# Designing a nanobody against a Luteolibacter ester cyclase

The target is an ester cyclase from Luteolibacter: MSIRTPSEVGRLWFGDMWNKRDTDLLRELMAPDATGIFEGGRTMTGPDDFIAFQREFLEAVPDLKVELLKSVSEGDEICVHWRGTGNHCGPGLGCPPSNKDIEFEGVTWLTVKNGQIVAGQDFWNQGGLMQHVGAV

The starting nanobody, numbered sequentially rather than by an antibody scheme, is: EVQLVESGGGLVQPGGSLRLSCAASGYTFSDLIMGWYRQAPGKGREFVAAIYTDGRTKYADSVKGRFTISRDNSKNTVYLQMNSLRAEDTAVYYCAAFPPNRLFGPYWGQGTQVTVSS

Structure prediction before any mutation:
């Protein structure tokens, strides 16, 4: 059986993993000791931390859709430009529900070894999203 | 970490009034957006009211005109004045705090029971 490439991992992560809420796939794609840094400095270790983050985000935006717009990879590294869309009808994003439609984009840098994410960091306009929903 | 302690719940007859309080600690209170949510048996937690750091307020349609949220930054406390209570207002009421450094979920209190029954 072939090992997933960084491009395949990125496509599944910013596709079926998020859009089908597929936590089994999340555990396949992420190493148990993987580290991540979100915009704003929140850090994560391993799949359980990411599942908790995903649950919190989906509570705020239950209809979230993620679209992979572009990616480039070299060796063990992949950089993904993505777009998220949905409606802020739950608590989160720094405030009570705004009921506003949201659209936001970002870039996530991943290191992928043996078909699994071992490190990642995302860069996105968190402050702009918070202003749009009225948190700031 | 923000700690939230609700109080003021109880049993009240329809048409009656209650005032809930929520004391917050562990963060600069004037920087917190504060809110109230409620959960009736067998239902999900639903939005009731919020008060922003600039004093703006929001209310669920079901409570507008009957409930008033307010805050006292000197006491690190948010209040919910509930007037003209109805049976459908029966629920556990939860305080929520939204600090600016926590994007995804609010902090929640433990809840206080409000029961409206004749």
């Amino acid at each position: 059986m072939s090992i997933r490439t960084p491009s395949e991992v990125g496509r599944l992560w910013f596709g079926d993993m998020w859009n089908k809420r597929d936590t089994d796939l999340l555990r396949e794609l992420m190493a148990p000791d993987a580290t991540g840094i979100f915009e704003g400095g929140r850090t994560m270790t391993g799949p359980d931390d990411f599942i908790a983050f995903q649950r919190e985000f989906l509570e705020a935006v239950p209809d979230l859709k993620v679209e992979l717009l572009k990616s480039v990879s070299e060796g063990d590294e992949i950089c993904v430009h993505w777009r998220g869309t949905g409606n802020h009808c739950g608590p989160g994003l720094g405030c009570p529900p705004s009921n506003k439609d949201i659209e936001f984009e970002g870039v996530t840098w991943l290191t992928v070894k043996n078909g699994q994410i071992v490190a990642g960091q995302d860069f996105w306009n968190q402050g702009g999203l918070m202003q749009h929903v009225g948190a700031v | 970490e923000v700690q939230l302690v609700e109080s003021g719940g109880g049993l009240v007859q329809p048409g009656g009034s209650l005032r809930l309080s929520c004391a917050a600690s562990g963060y600069t209170f004037s920087d917190l957006i504060m809110g109230w949510y409620r959960q009736a048996p067998g239902k999900g937690r639903e939005f009731v009211a919020a008060i922003y750091t600039d004093g703006r307020t929001k209310y669920a349609d079901s409570v507008k005109g009957r409930f008033t949220i307010s805050r006292d930054n000197s006491k690190n406390t948010v209040y919910l004045q509930m007037n003209s209570l109805r049976a459908e207002d029966t629920a556990v009421y939860y305080c929520a705090a939204f600090p600016p450094n926590r994007l995804f979920g609010p902090y929640w209190g433990q809840g206080t029971q409000v029961t409206v029954s004749s």

All structures and binding outcomes here are computed predictions, not laboratory measurements.

## Around the target's P91–P97 loop

The first candidate is I33Q+F98Q. The binder's I33, in CDR1, rests on target P96, while F98, in CDR3, lies against target P91, G94, C95 and P96. The pair is predicted to weaken binding greatly, so the starting sequence remains the working design. No reliable pose emerges. Polar, flexible glutamines may be poor partners for proline rings, although neither mutation can be blamed alone.

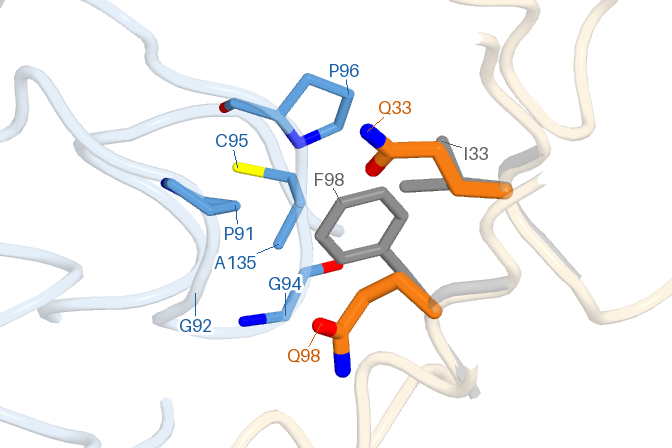
I33Q+F98Q is overlaid on the earlier pose near target P91, C95 and P96, with old side chains gray, new ones orange and target residues blue. These views use one predicted model apiece and draw its polar contacts as dashes; the discussion ignores those that don't recur across predictions.

F98L+N101R changes the same loop-facing phenylalanine and a CDR3 asparagine that has no stable target contact. This candidate ranks better and becomes the working design. L98 touches only target G94 and C95, and R101 finds no lasting partner. Elsewhere, binder Y52 gains contact with target P96, but the contacts offer no clear explanation for the improvement.

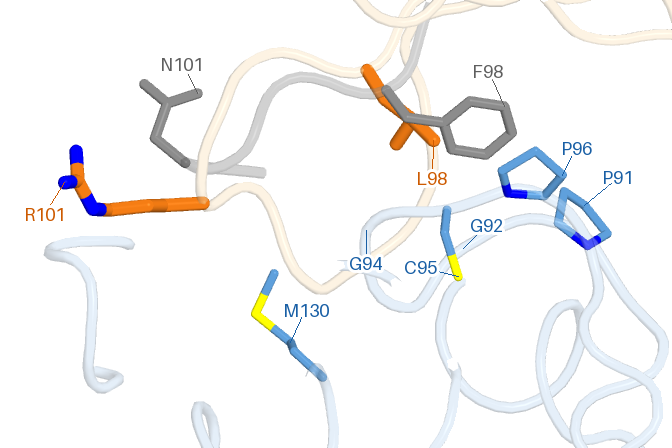
F98L+N101R is shown with target G94, C95, P96 and M130.

L98H then replaces the leucine lying on target G94 and C95. The modelled interaction gets stronger, and H98 is carried forward. Histidine recovers the packing on target P91 and P96 and adds a hydrogen bond to the backbone of C95. It probably suits this loop because a single compact ring can both cover the prolines and engage the exposed backbone.

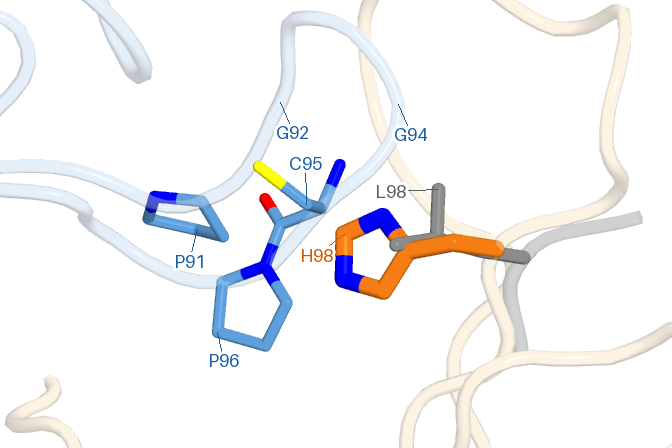
L98H is shown beside target P91, G94, C95 and P96.

## CDR3 and the surface around target L93 and W124

Binder L103 sits among target L93, W124, Q126 and M130, with a hydrogen bond between its backbone and that of L93. L103Y leaves predicted binding about the same and is not kept. Tyrosine preserves the backbone bond but packs only against Q126 and M130, so its extra bulk apparently finds no use in this setting.

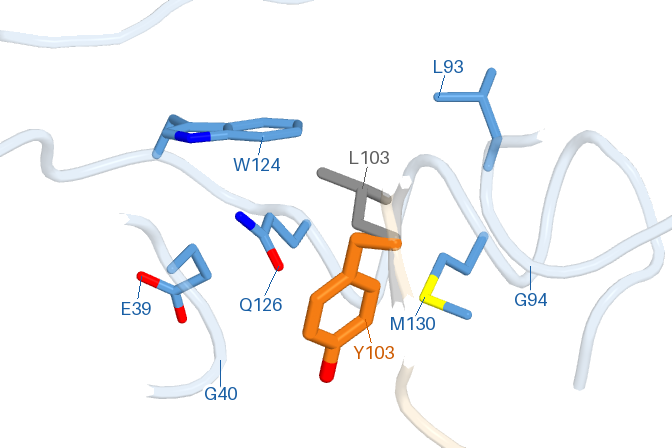
L103Y is shown among target L93, W124, Q126 and M130.

K58Y+L103G changes that leucine along with K58, a CDR2 residue that hydrogen-bonds to the backbone of target P97. The calculation strongly disfavors the pair, and the working design stands. The binder cannot be placed with confidence. Glycine plausibly leaves a hydrophobic surface uncovered and loosens CDR3, but losing the lysine could also contribute.

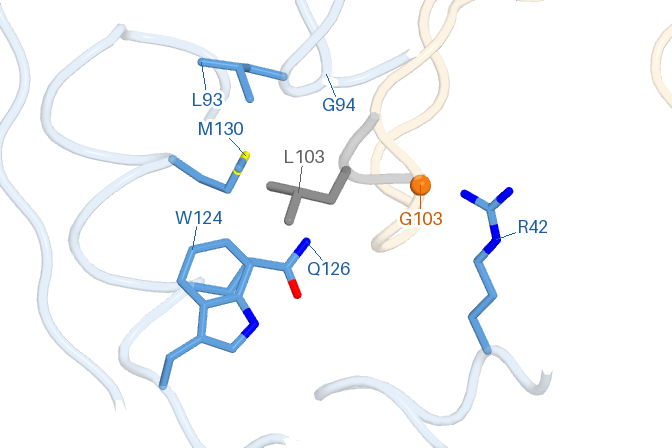
L103G is shown with target L93, W124, Q126 and M130.

L103M+F104L varies the leucine again, now with its neighbor F104, which contacts target F53, E56 and F57 on a helix. The ranking hardly moves, and neither mutation is adopted. M103 keeps the leucine's partners, L104 trades target F57 for F38 and R42, and both touch target E39 and bond to it through their backbones. These positions seem to tolerate some other hydrophobic shapes, and additional contacts need not mean better predicted binding.

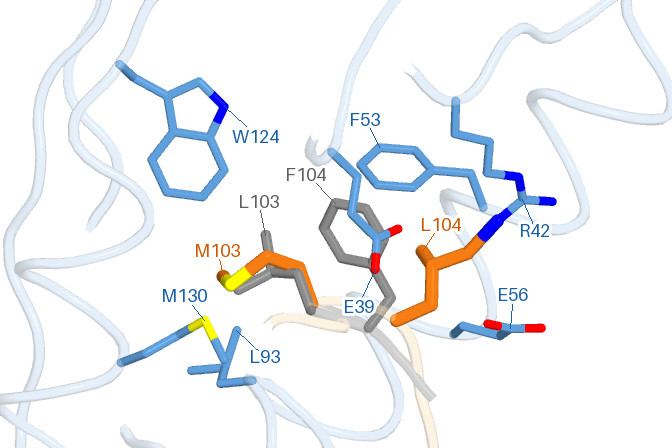
L103M+F104L is shown with target E39, R42, F53, L93 and W124.

P100S replaces a CDR3 proline that only grazes target M130. Predicted binding is essentially unchanged, so the working design keeps its proline. Serine makes no persistent contact, which suggests that neither the proline's light touch nor its rigidity matters much here.

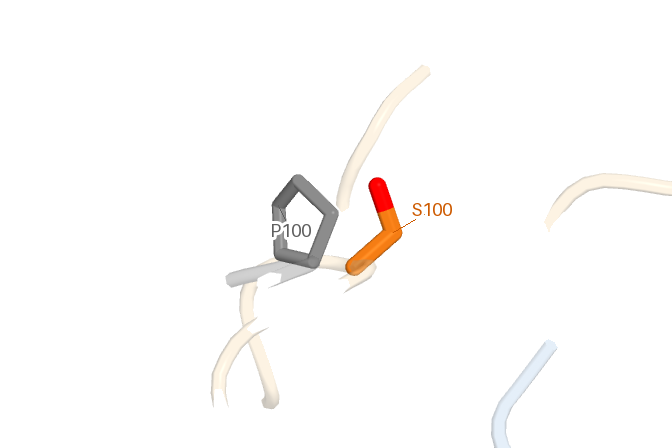
P100S is shown with no target residue near enough to be drawn.

## Between the target's loop and its F53–E59 helix

H98F puts the original phenylalanine in place of the histidine that covers the target loop and bonds to the C95 backbone. This candidate is predicted to bind far worse, and H98 stays. Phenylalanine still touches target P91, G94, C95 and P96, but cannot make the hydrogen bond. With one mutation and the same packing partners, that bond is the likeliest source of the difference.

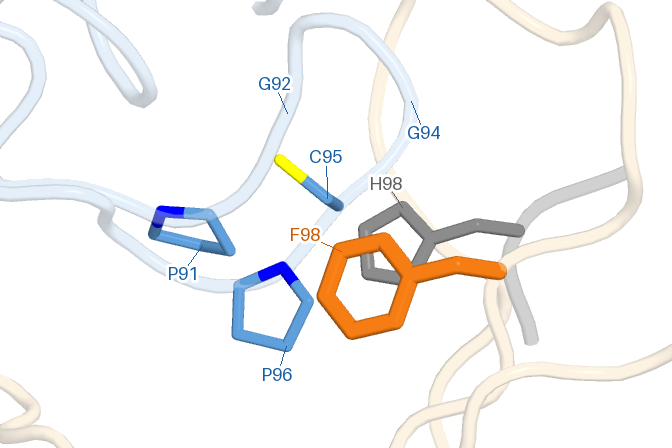
H98F is shown against target P91, G94, C95 and P96.

P100Y+F104M+P106L alters three CDR3 residues: P100 near target M130, F104 on the target helix, and P106 on target P91. The calculation favors the combination, which becomes the working design. Y100 reaches target V136. M104 retains the helix contacts and bonds through its backbone to target E39. L106 keeps P91, adds packing on target E56 and makes a backbone hydrogen bond to it.

Proline has no backbone NH, so replacing it at 106 supplies a donor that a glutamate can use. That is a plausible benefit, though the three mutations share the credit.

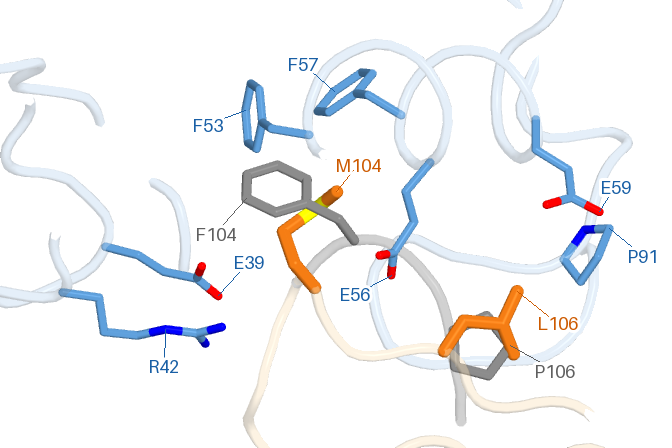
F104M+P106L is shown with target E39, F53, E56, F57 and P91.

Next comes I33M+L103Q+G105L. Binder I33 lightly brushes target G94, P96 and A135, L103 occupies the surface around target L93 and W124, and the G105 backbone bonds to target E56. The modelled interaction gets much weaker, and all three are dropped. M33 packs against target C95 and P96, and L105 against F53 and E56, but the bond from 105 is gone and Q103 merely skims target G94. Losing the hydrophobic anchor at 103 probably accounts for part of the cost.

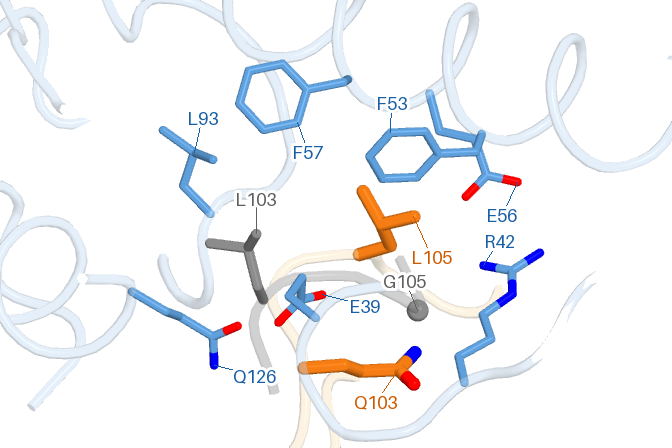
L103Q+G105L is shown with target E39, F53, E56, L93 and Q126.

## The target's C-terminus and the region around E39

K58N+Y100D+R101G involves the lysine bonded to target P97 and two CDR3 residues that now both lean on target V136. It ranks worse and is set aside. Only glancing contacts remain: N58 with target P97, D100 with A135, and G101 with M130 and V136. The shorter side chains may simply lack reach, although their separate effects are unknown.

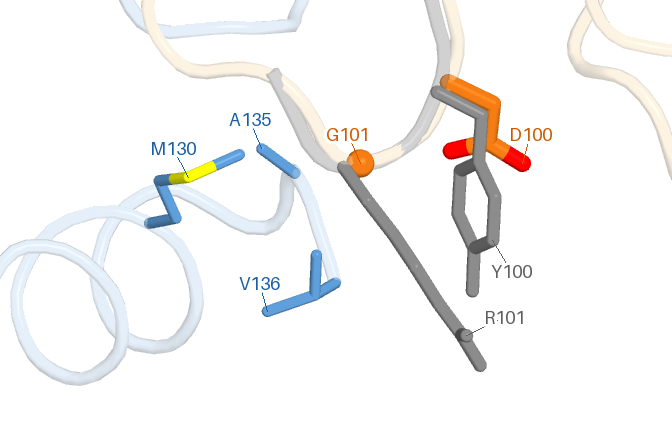
Y100D+R101G is shown near target M130, A135 and V136.

P99I+L103Y changes a CDR3 proline with no regular target partner and the leucine on target L93, W124, Q126 and M130. The pair is predicted to strengthen binding and enters the working design. I99 stays out of steady contact. Y103 keeps the leucine's partners and extends to target E39, F53 and F57, while its backbone bonds to E39, L93 and G94. Binder R102 also settles against target E39 and R42.

L103Y made no appreciable difference earlier. I99, the intervening changes at 100, 104 and 106, or both may let CDR3 seat the ring differently, so a neutral mutation can deserve another look once its neighbors change.

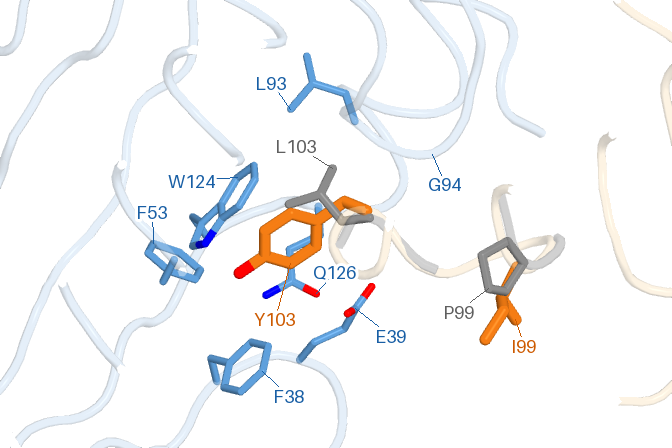
P99I+L103Y is shown with target E39, F53, L93, W124 and Q126.

Y100S+R101I+M104V replaces both binder residues on target V136, plus the methionine that touches target F38, F53 and E56. The candidate ranks far worse and is not retained. S100 and I101 make only faint contacts, while V104 packs against target R42 and F53 without the backbone bond to E39. Valine is short and branches next to the backbone, so it may fit less readily than phenylalanine, leucine or methionine. The reduced contact with V136 may matter too.

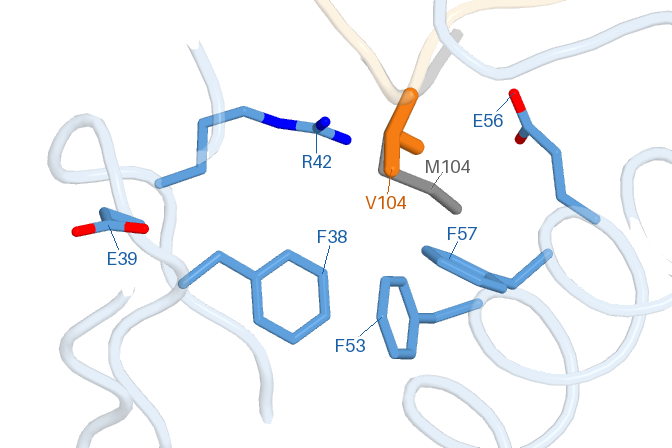
M104V is shown beside target F38, E39, R42, F53 and E56.

## CDR3 backbone contacts and the target loop

Y103W+G105F+L106I changes the broadly packed tyrosine and the two binder residues whose backbones bond to target E56. Predicted binding weakens sharply, leaving the working design as it is. W103 keeps much of the packing and hydrogen-bonds to target Q126, F105 meets target R42, and I106 touches target P91 and G92. All three positions lose their backbone bonds to the target, which suggests that the new shapes together push this stretch out of alignment.

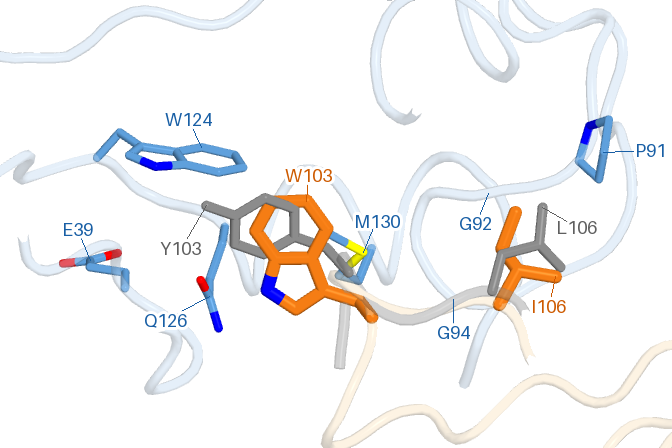
Y103W+L106I is shown with target E39, P91, G92, W124 and Q126.

H98F is tried in the current CDR3, where histidine touches target P91, G94 and C95 and still bonds to the C95 backbone. It is heavily disfavored by the calculation and discarded. F98 covers those residues and P96, but the bond disappears and the pose shifts, with binder framework residues Y37 and F47 losing target P97. The histidine may therefore help position the whole nanobody.

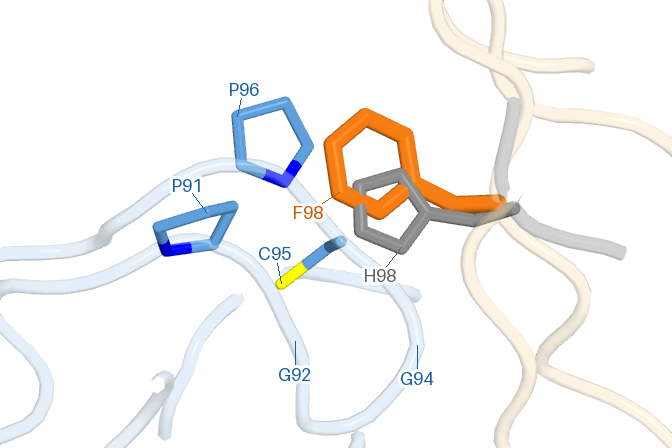
H98F is shown with target P91, G92, G94, C95 and P96.

Y52I+Y103I exchanges two binder tyrosines, one in CDR2 on target P96 and the other spanning the surface from target F53 to W124. The result is predicted to bind much worse, so both tyrosines remain. I52 has no stable contact. I103 holds the surface around W124 and adds target L129, but no longer reaches F53 or F57. Binder H98 also loses its bond to target C95, so the cost may extend beyond the mutated sites.

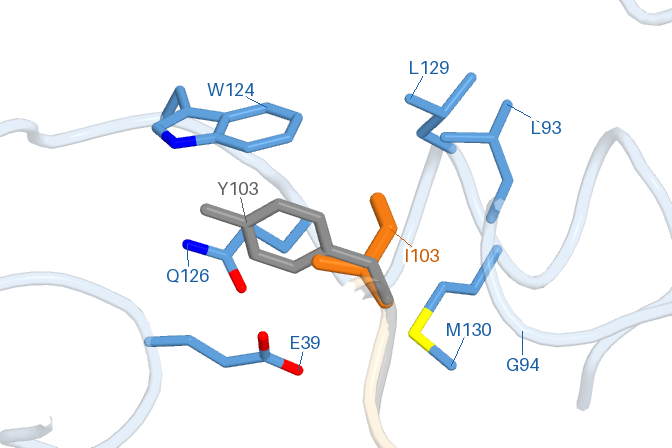
Y103I is shown among target E39, L93, W124, L129 and M130.

H98F+R101Y changes the histidine bonded to target C95 together with the arginine resting on target V136. The modelled interaction becomes far weaker, and neither mutation is kept. F98 packs against the loop without a hydrogen bond, Y101 scarcely reaches target Q126, and the pose moves. Given its behavior alone, H98F could be enough to explain the result.

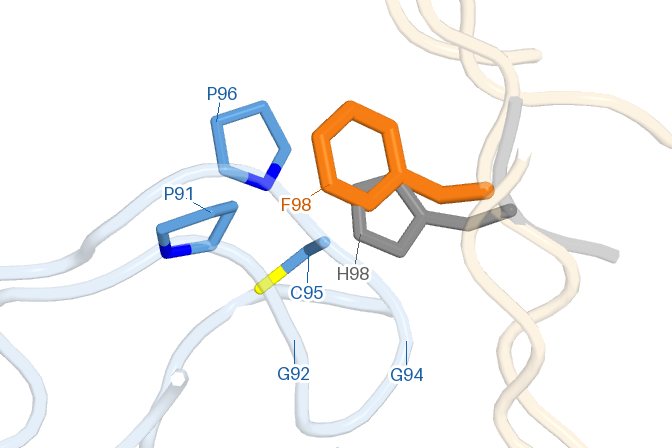
H98F is shown next to target P91, G94, C95 and P96.

## The interface as a whole

The best design is the working design reached with P99I+L103Y. It differs from the start by F98H+P99I+P100Y+N101R+L103Y+F104M+P106L, all in CDR3, and is predicted to bind far better, with a confidently modelled interface.

Its sequence is: EVQLVESGGGLVQPGGSLRLSCAASGYTFSDLIMGWYRQAPGKGREFVAAIYTDGRTKYADSVKGRFTISRDNSKNTVYLQMNSLRAEDTAVYYCAAHIYRRYMGLYWGQGTQVTVSS

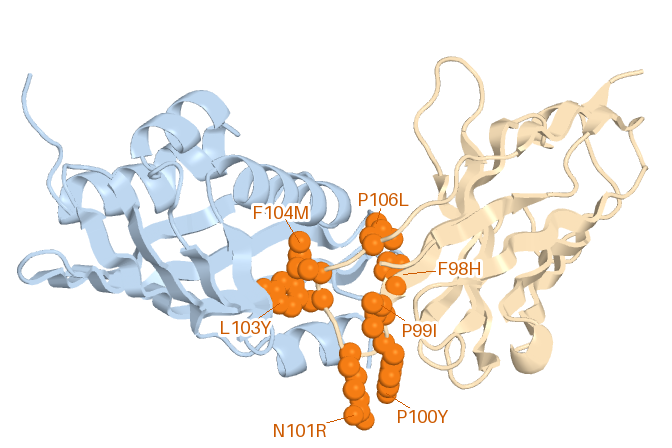
The final complex is shown with the target pale blue, the binder pale orange and the side chains that differ from the start as orange spheres.

The predictions favor a binder that covers the target's P91–P97 loop and hydrogen-bonds to its backbone. Histidine at binder position 98 is the best-supported choice, because single mutations isolate its advantage over leucine and phenylalanine. Around it, binder Y37, F47, A50, Y52 and W108 offer mostly aromatic surfaces to the target's prolines, and K58 bonds to the backbone of target P97.

At binder 103 the calculation favors a sizeable hydrophobic side chain, with tyrosine reaching most widely in the final CDR3, alongside I99. Position 104 accepts methionine, phenylalanine or leucine in the settings tried. The backbones of binder 103 and 104 bond to target E39, and those of G105 and L106 to target E56, while the long side chains of Y100 and R101 reach target V136.

The clearest thing to avoid is replacing H98 with phenylalanine. The predictions also disfavor glycine, glutamine, isoleucine or tryptophan at 103, valine at 104, bulky residues at 105, and shortening both 100 and 101, although each of those warnings comes from candidates carrying several mutations.